Researcher: A glutamine sits among hydrophobic residues at the site on our target, a STAS domain-containing protein.

Target sequence: MALEGPVTIYEAAALRDAFRDALADRQDMRIELEESTKWDLAGLQLLISCVRTARADGRSVEVVNVPRGCAEAFQRAGLAQWLDSITVK

Starting minibinder: MDLEEIKEKVFSMSDEEFLDTLIYYGKKFYGMSEEKVKRMLKKHKDPDDAKKFLIALILWDEN

Predicted complex (target, then binder):
């Protein structure tokens, strides 16, 4: 699945629903971030929650093409190492 | 609970209640110590940013 445009508190309800629908699919997940433009801590937390939920179910989840703005937001949150652990290089 | 109700709940928390809730989730989901949670919260210059983090946690956890 691809995240396009802002990934913030303003998108949180729609983003939660999209992630829950993708998790209900029970397929391995690839989350494309190349077209994401703006991130806040709500967006970061929803991504984290999605990845953790999928992995608890034994599913493969990969995050690809992390833009600089997203990477910087994770670094400010102290979660850069966690993000690196789920990112395909 | 819907997003607007969660936002109202989080923004109405006292500073102590907010910190306790963050510590609870940090330990539960990330295995973080109380001290680690406090350090991460202190790094954020805008306290409203930390509230966004908690709002999203509750939004996910409660549905």

Modeller: The structures and effects we discuss all come from a structural model, so they are plausible but unmeasured. Mutations are always in the binder, and the partners they touch are the target's.

Researcher: Lys52 touches target Ile9 and Ala42 and salt-bridges Asp40. Phe53 meets Leu41 and Gln45. Trp60 nestles among Arg16, Phe19, Leu23, Leu46 and Cys50, hydrogen-bonding to Thr53. What's the binding outcome of K52A, F53L and W60F?

Modeller: A large predicted reduction, with no reliable pose. Shrinking all three probably removes too much contact surface.

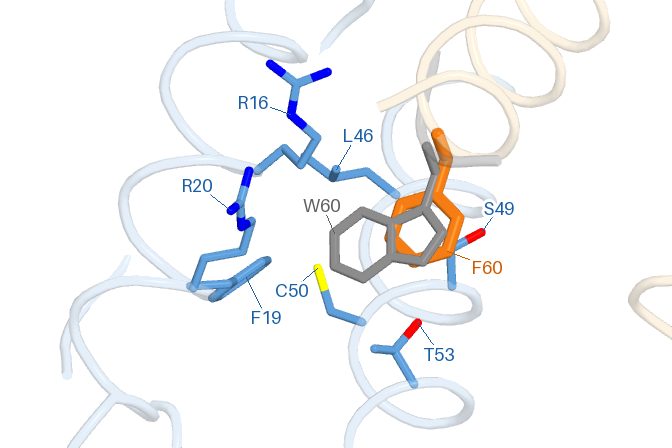
W60F near target Phe19, Leu46 and Thr53, with the old side chain gray, the new orange and target residues blue. These views use one predicted model apiece and draw its polar contacts as dashes; some don't hold up in repeat predictions, and the text doesn't count them.

Researcher: Met32 grazes target Leu79, His44 touches Leu41, and Ala56 meets Ala42, Gln45 and Leu46. Is binding better after M32W, H44N and A56G, or not?

Modeller: Better, the prediction says, and this becomes the baseline. Trp32 rests against Leu79, Asn44 and Gly56 make only light contact, and binder Asp49 gains a salt bridge to Arg76. The gains plausibly outweigh the lost packing.

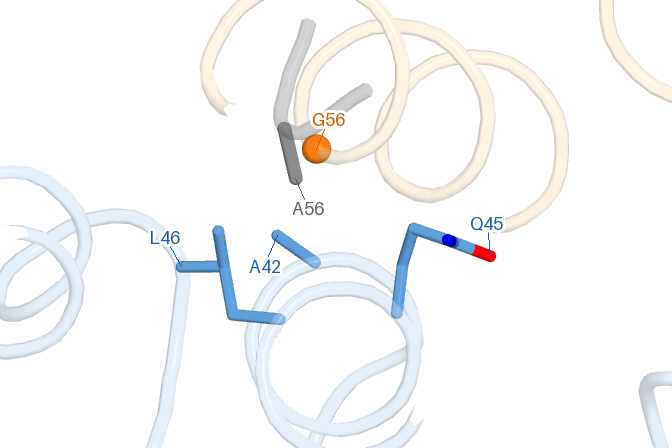
A56G beside target Ala42, Gln45 and Leu46.

Researcher: Asn44 skims target Leu41 and Arg76, Asp49 engages both, and Gly56 lies by Ala42, Gln45 and Leu46. What would you expect N44W, D49Q and G56K to do to binding?

Modeller: Probably weaken it greatly. No dependable pose emerges. Lysine may not fit where the helices approach so closely, and glutamine cannot keep the salt bridge.

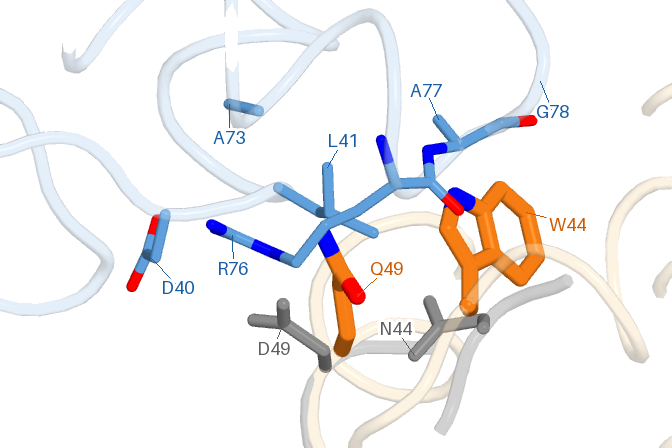
D49Q and N44W laid onto the earlier pose, near target Leu41 and Arg76.

Researcher: Trp60 fills its pocket, while Asn63 brushes target Arg16 and Arg20. What comes of W60E and N63Q?

Modeller: A large drop in predicted binding, and the placement becomes uncertain. Despite the nearby arginines, glutamate likely suits this largely hydrophobic pocket poorly.

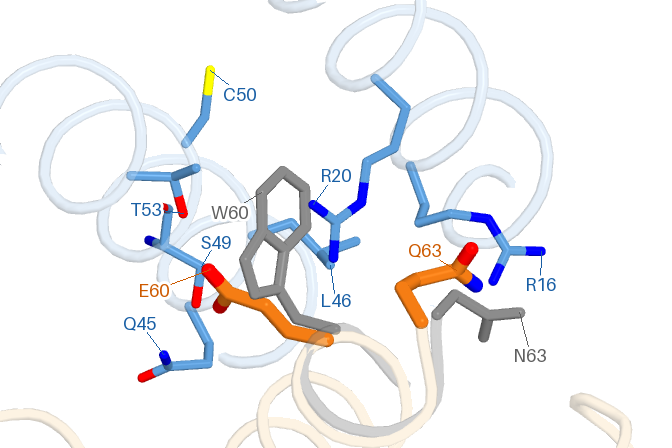
W60E and N63Q laid onto the earlier pose, near target Arg16, Arg20 and Leu46.

Researcher: Tyr30 hydrogen-bonds to target Gln45 and touches Ile48, Arg52 and Trp82. Trp32 covers Leu79, and Lys52 pairs with Asp40. Is binding better after Y30K, W32F and K52S?

Modeller: No, it's predicted to be far worse, without a settled pose. Losing nonpolar surface at several places could explain that.

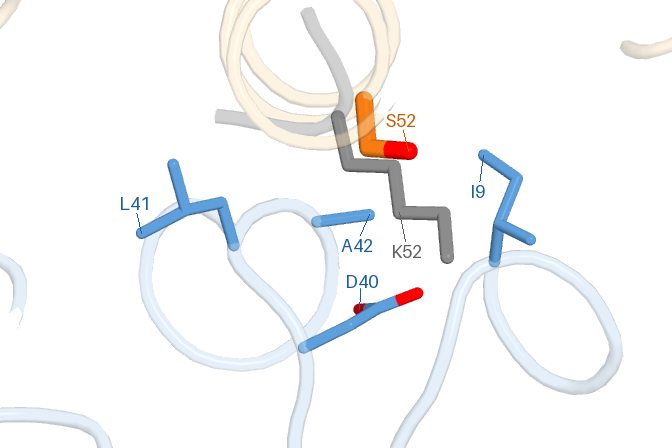
K52S beside target Ile9, Asp40 and Ala42.

Researcher: Phe29's backbone hydrogen-bonds to target Arg52, Asn44 skims Leu41, and Leu59 touches Ala12, Arg16 and Leu46. What should F29V, N44A and L59V do to binding?

Modeller: I expect them to weaken it. Val29 keeps the bond, Ala44 has no lasting contact, and Val59 retains only Arg16, perhaps being too short. Packing on target Leu79 and the Asp40 salt bridge also suffer.

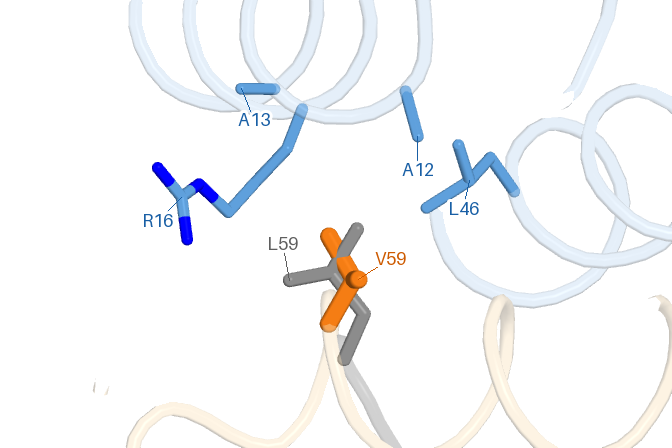
L59V near target Ala12, Arg16 and Leu46.

Researcher: Tyr30 hydrogen-bonds to target Gln45, which Leu57 also touches. What's the outcome of Y30F and L57M?

Modeller: No meaningful shift in predicted binding, so the baseline stays. Phe30 contacts Ile48 and Leu79, Met57 keeps Gln45, and binder Phe29 gains packing. The hydroxyl seems dispensable here.

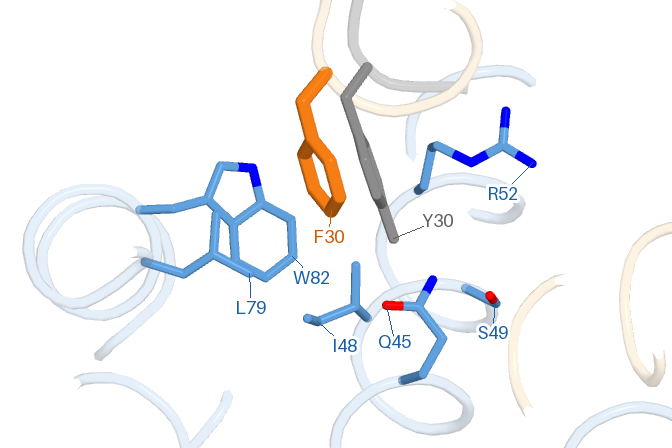
Y30F among target Gln45, Ile48 and Leu79.

Researcher: Met40 touches target Ala77 and Leu79, Lys52 pairs with Asp40, and Asn63 brushes Arg20. Do M40E, K52F and N63V improve binding?

Modeller: No, it's computed to be worse. Glu40 and Val63 make no stable contact, and Phe52 adds Leu41 but loses the salt bridge. The Arg76 bridge and packing on target Leu79 go too, which may contribute.

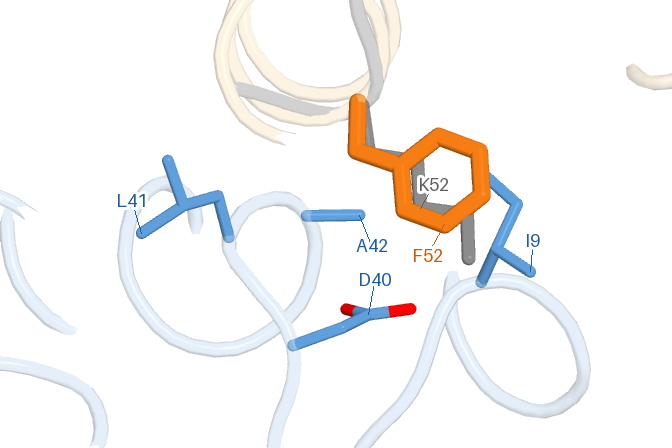
K52F beside target Ile9, Asp40 and Leu41.

Researcher: Ala50 grazes target Leu41, and Lys52 spans Ile9, Asp40 and Ala42. What would A50L and K52M do to binding, if anything?

Modeller: Probably nothing, by the prediction, and neither is kept. Leu50 still only grazes Leu41, while Met52 lies against Ile9, Leu41 and Ala42. Packing by a long, flexible chain can apparently stand in for the charge.

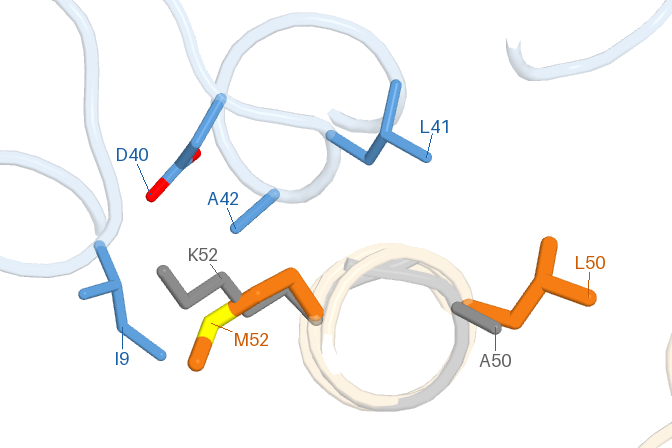
K52M and A50L near target Ile9, Leu41 and Ala42.

Researcher: Asp49 pairs with target Arg76, Phe53 touches Leu41, Gln45 and Leu79, and Leu59 reaches Leu46. What results from D49K, F53N and L59F?

Modeller: A large predicted loss of binding, with no trustworthy pose. Lysine may repel Arg76, and asparagine offers the leucines little hydrophobic surface.

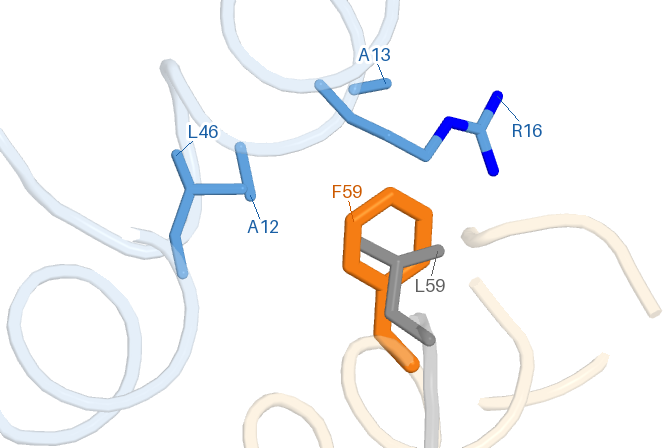
L59F near target Ala12, Arg16 and Leu46.

Researcher: Met40 rests on target Ala77 and Leu79, Ala50 grazes Leu41, and Phe53 meets Leu41, Gln45 and Leu79. Is binding better after M40L, A50Y and F53M?

Modeller: Better, yes, as modelled, giving a new baseline. Tyr50 presses on Leu41 and Ala77 and hydrogen-bonds to Ala77's backbone. Leu40 makes only light contact, and Met53 keeps Leu41 and Gln45. Tyrosine's reach may help, though its effect isn't isolated.

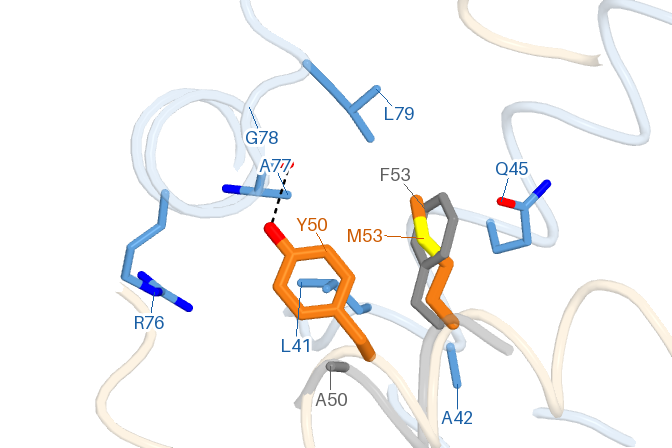
F53M and A50Y near target Leu41, Gln45 and Ala77.

Researcher: Leu40 skims target Ala77 and Gly78, Asp49 touches Leu41, and Ile55 touches Ile9. What do you expect from L40G, D49S and I55T?

Modeller: Weaker predicted binding. Ser49 and Thr55 keep those partners, but Gly40 loses contact and binder Trp32 leaves Leu79. Glycine might loosen its helix.

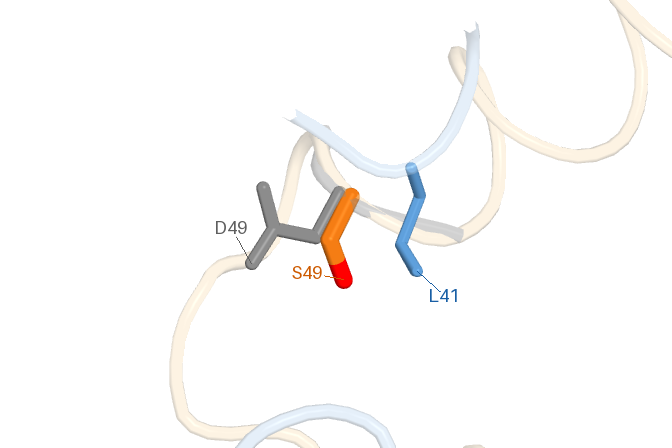
D49S beside target Leu41.

Researcher: Lys36 just reaches target Gly78, and Leu57 lies against Gln45. What's the binding outcome of K36R and L57Y?

Modeller: A predicted improvement, carried forward as the baseline. Arg36 hydrogen-bonds to Gly78's backbone, Tyr57 keeps Gln45, and binder Phe29 gains Ile48. Arginine's long reach plausibly suits that loop, but either mutation could be responsible.

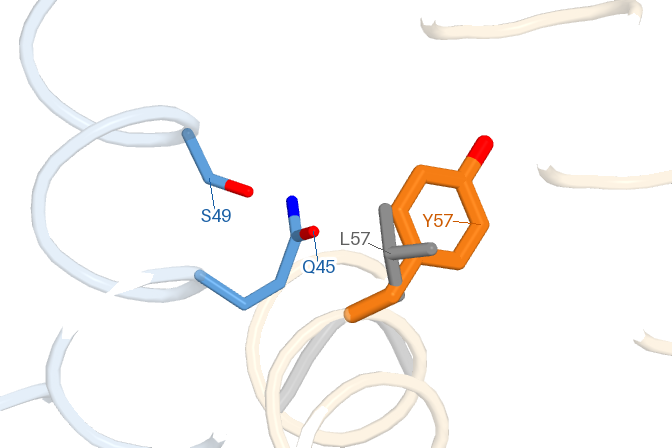
L57Y beside target Gln45 and Ser49.

Researcher: Lys7 touches target Ile9, Pro47 has no regular partner, and Leu59 meets Ala12, Arg16 and Leu46. Is binding better after K7I, P47I and L59F?

Modeller: No, it's predicted to be worse. Ile7 keeps Ile9, and Ile47 stays unengaged. Phe59 trades Leu46 for Ala13, and hydrogen bonds to target Arg16, Gln45 and Arg52 disappear, suggesting a shifted fit.

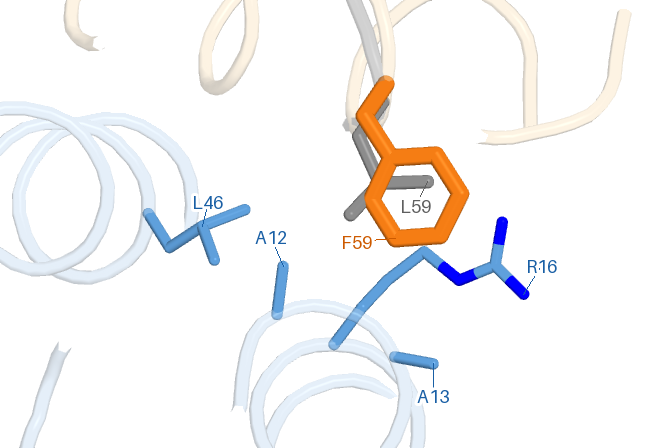
L59F beside target Ala13, Arg16 and Leu46.

Researcher: Gly26 has no stable target contact, and Leu59's backbone hydrogen-bonds to Arg16. What would G26A and L59F do?

Modeller: Probably weaken binding, the model suggests. Ala26 gains no partner, while Phe59 loses that bond and Leu46. The ring may fit poorly, though alanine could act within the binder.

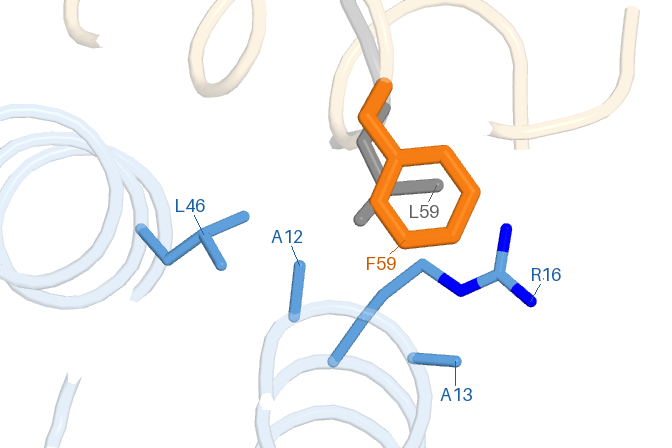
L59F with target Ala12, Ala13 and Arg16.

Researcher: Lys42 lacks a consistent partner, Asp49 pairs with target Arg76, and Leu59 reaches Leu46. What comes of K42S, D49E and L59F?

Modeller: A reduction in computed binding. Ser42 stays free, and Glu49 keeps the bridge and adds a hydrogen bond to Leu41's backbone. Phe59 again loses Leu46 and the Arg16 bond, perhaps outweighing that gain.

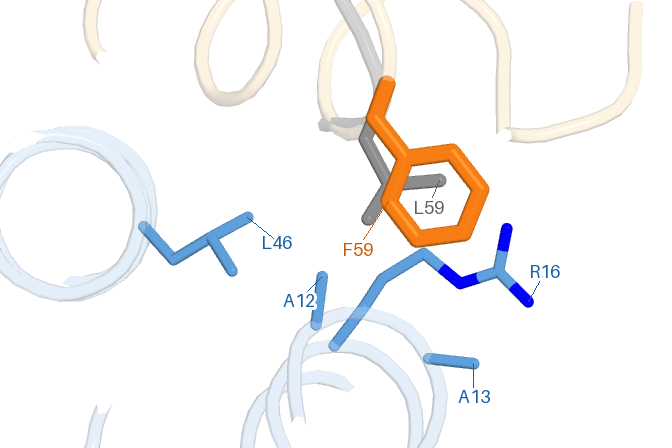
L59F near target Arg16 and Leu46.

Researcher: With Lys7 on target Ile9, Lys42 free and Leu59 on Leu46, do K7I, K42S and L59F improve binding?

Modeller: No, the prediction is worse. Ile7 and Ser42 behave like their predecessors, Phe59 misses Leu46, and binder Tyr25 takes over Tyr30's bond to Gln45. The binder seems to sit differently.

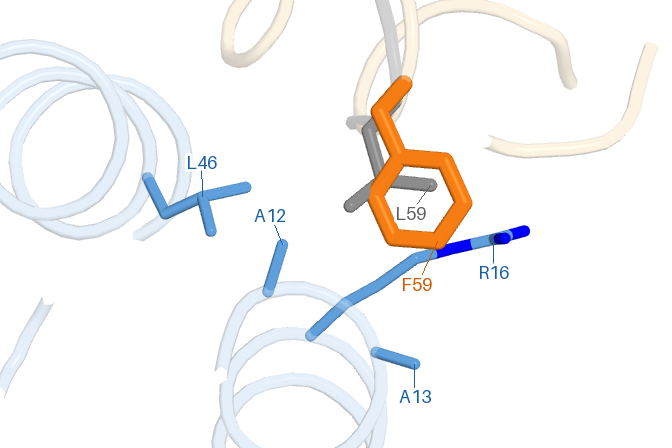
L59F beside target Ala12, Ala13 and Leu46.

Researcher: Asp2 has no lasting contact, Asp49 engages target Leu41 and Arg76, and Leu59 meets Arg16 and Leu46. What do you expect of D2S, D49E and L59F?

Modeller: I expect weaker binding. Ser2 stays free and Glu49 keeps both partners. Phe59 retains the Arg16 bond but loses Leu46. Every posed Phe59 design loses that packing and binder Phe29's contact with Ile48, so these are likelier causes than the bond.

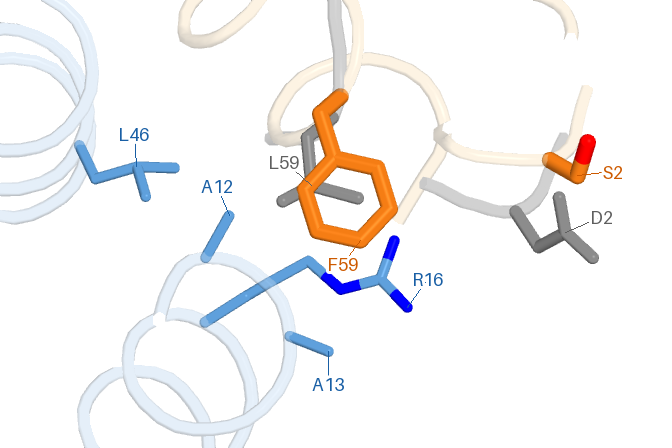
L59F and D2S, with target Ala12, Arg16 and Leu46.

Researcher: Which design is best overall?

Modeller: The one carrying M32W, K36R, M40L, H44N, A50Y, F53M, A56G and L57Y. It is predicted to bind far better than the start, with a confidently modelled interface.

Final sequence: MDLEEIKEKVFSMSDEEFLDTLIYYGKKFYGWSEERVKRLLKKNKDPDDYKKMLIGYILWDEN

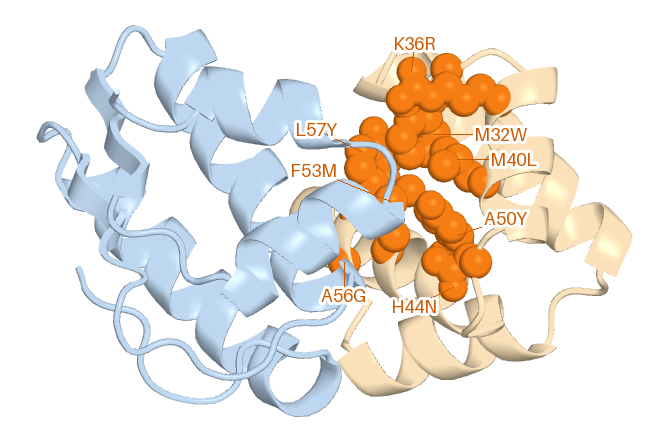
The final complex, with the target pale blue, the binder pale orange and mutated side chains as orange spheres.

Researcher: What does this target want from a binder?

Modeller: The predictions favor tryptophan at binder position 60, in the pocket by target Phe19 and Thr53, and leucine at 59, reaching Leu46. They favor aromatics at 29, 30 and 32 over Ile48 and Leu79, a tiny residue at 56, sizeable nonpolar or aromatic chains at 53 and 57 around Gln45, and lysine or methionine at 52. Along target Arg76 to Gly78, they favor an acid at 49 for the salt bridge, with Tyr50 and Arg36 hydrogen-bonding to the backbone.

Because the mutations come in groups, each preference is an inference. On that basis, the predictions argue against shrinking or charging position 60, valine or phenylalanine at 59, lysine at 30, 49 or 56, short chains at 52, and glutamate or glycine at 40.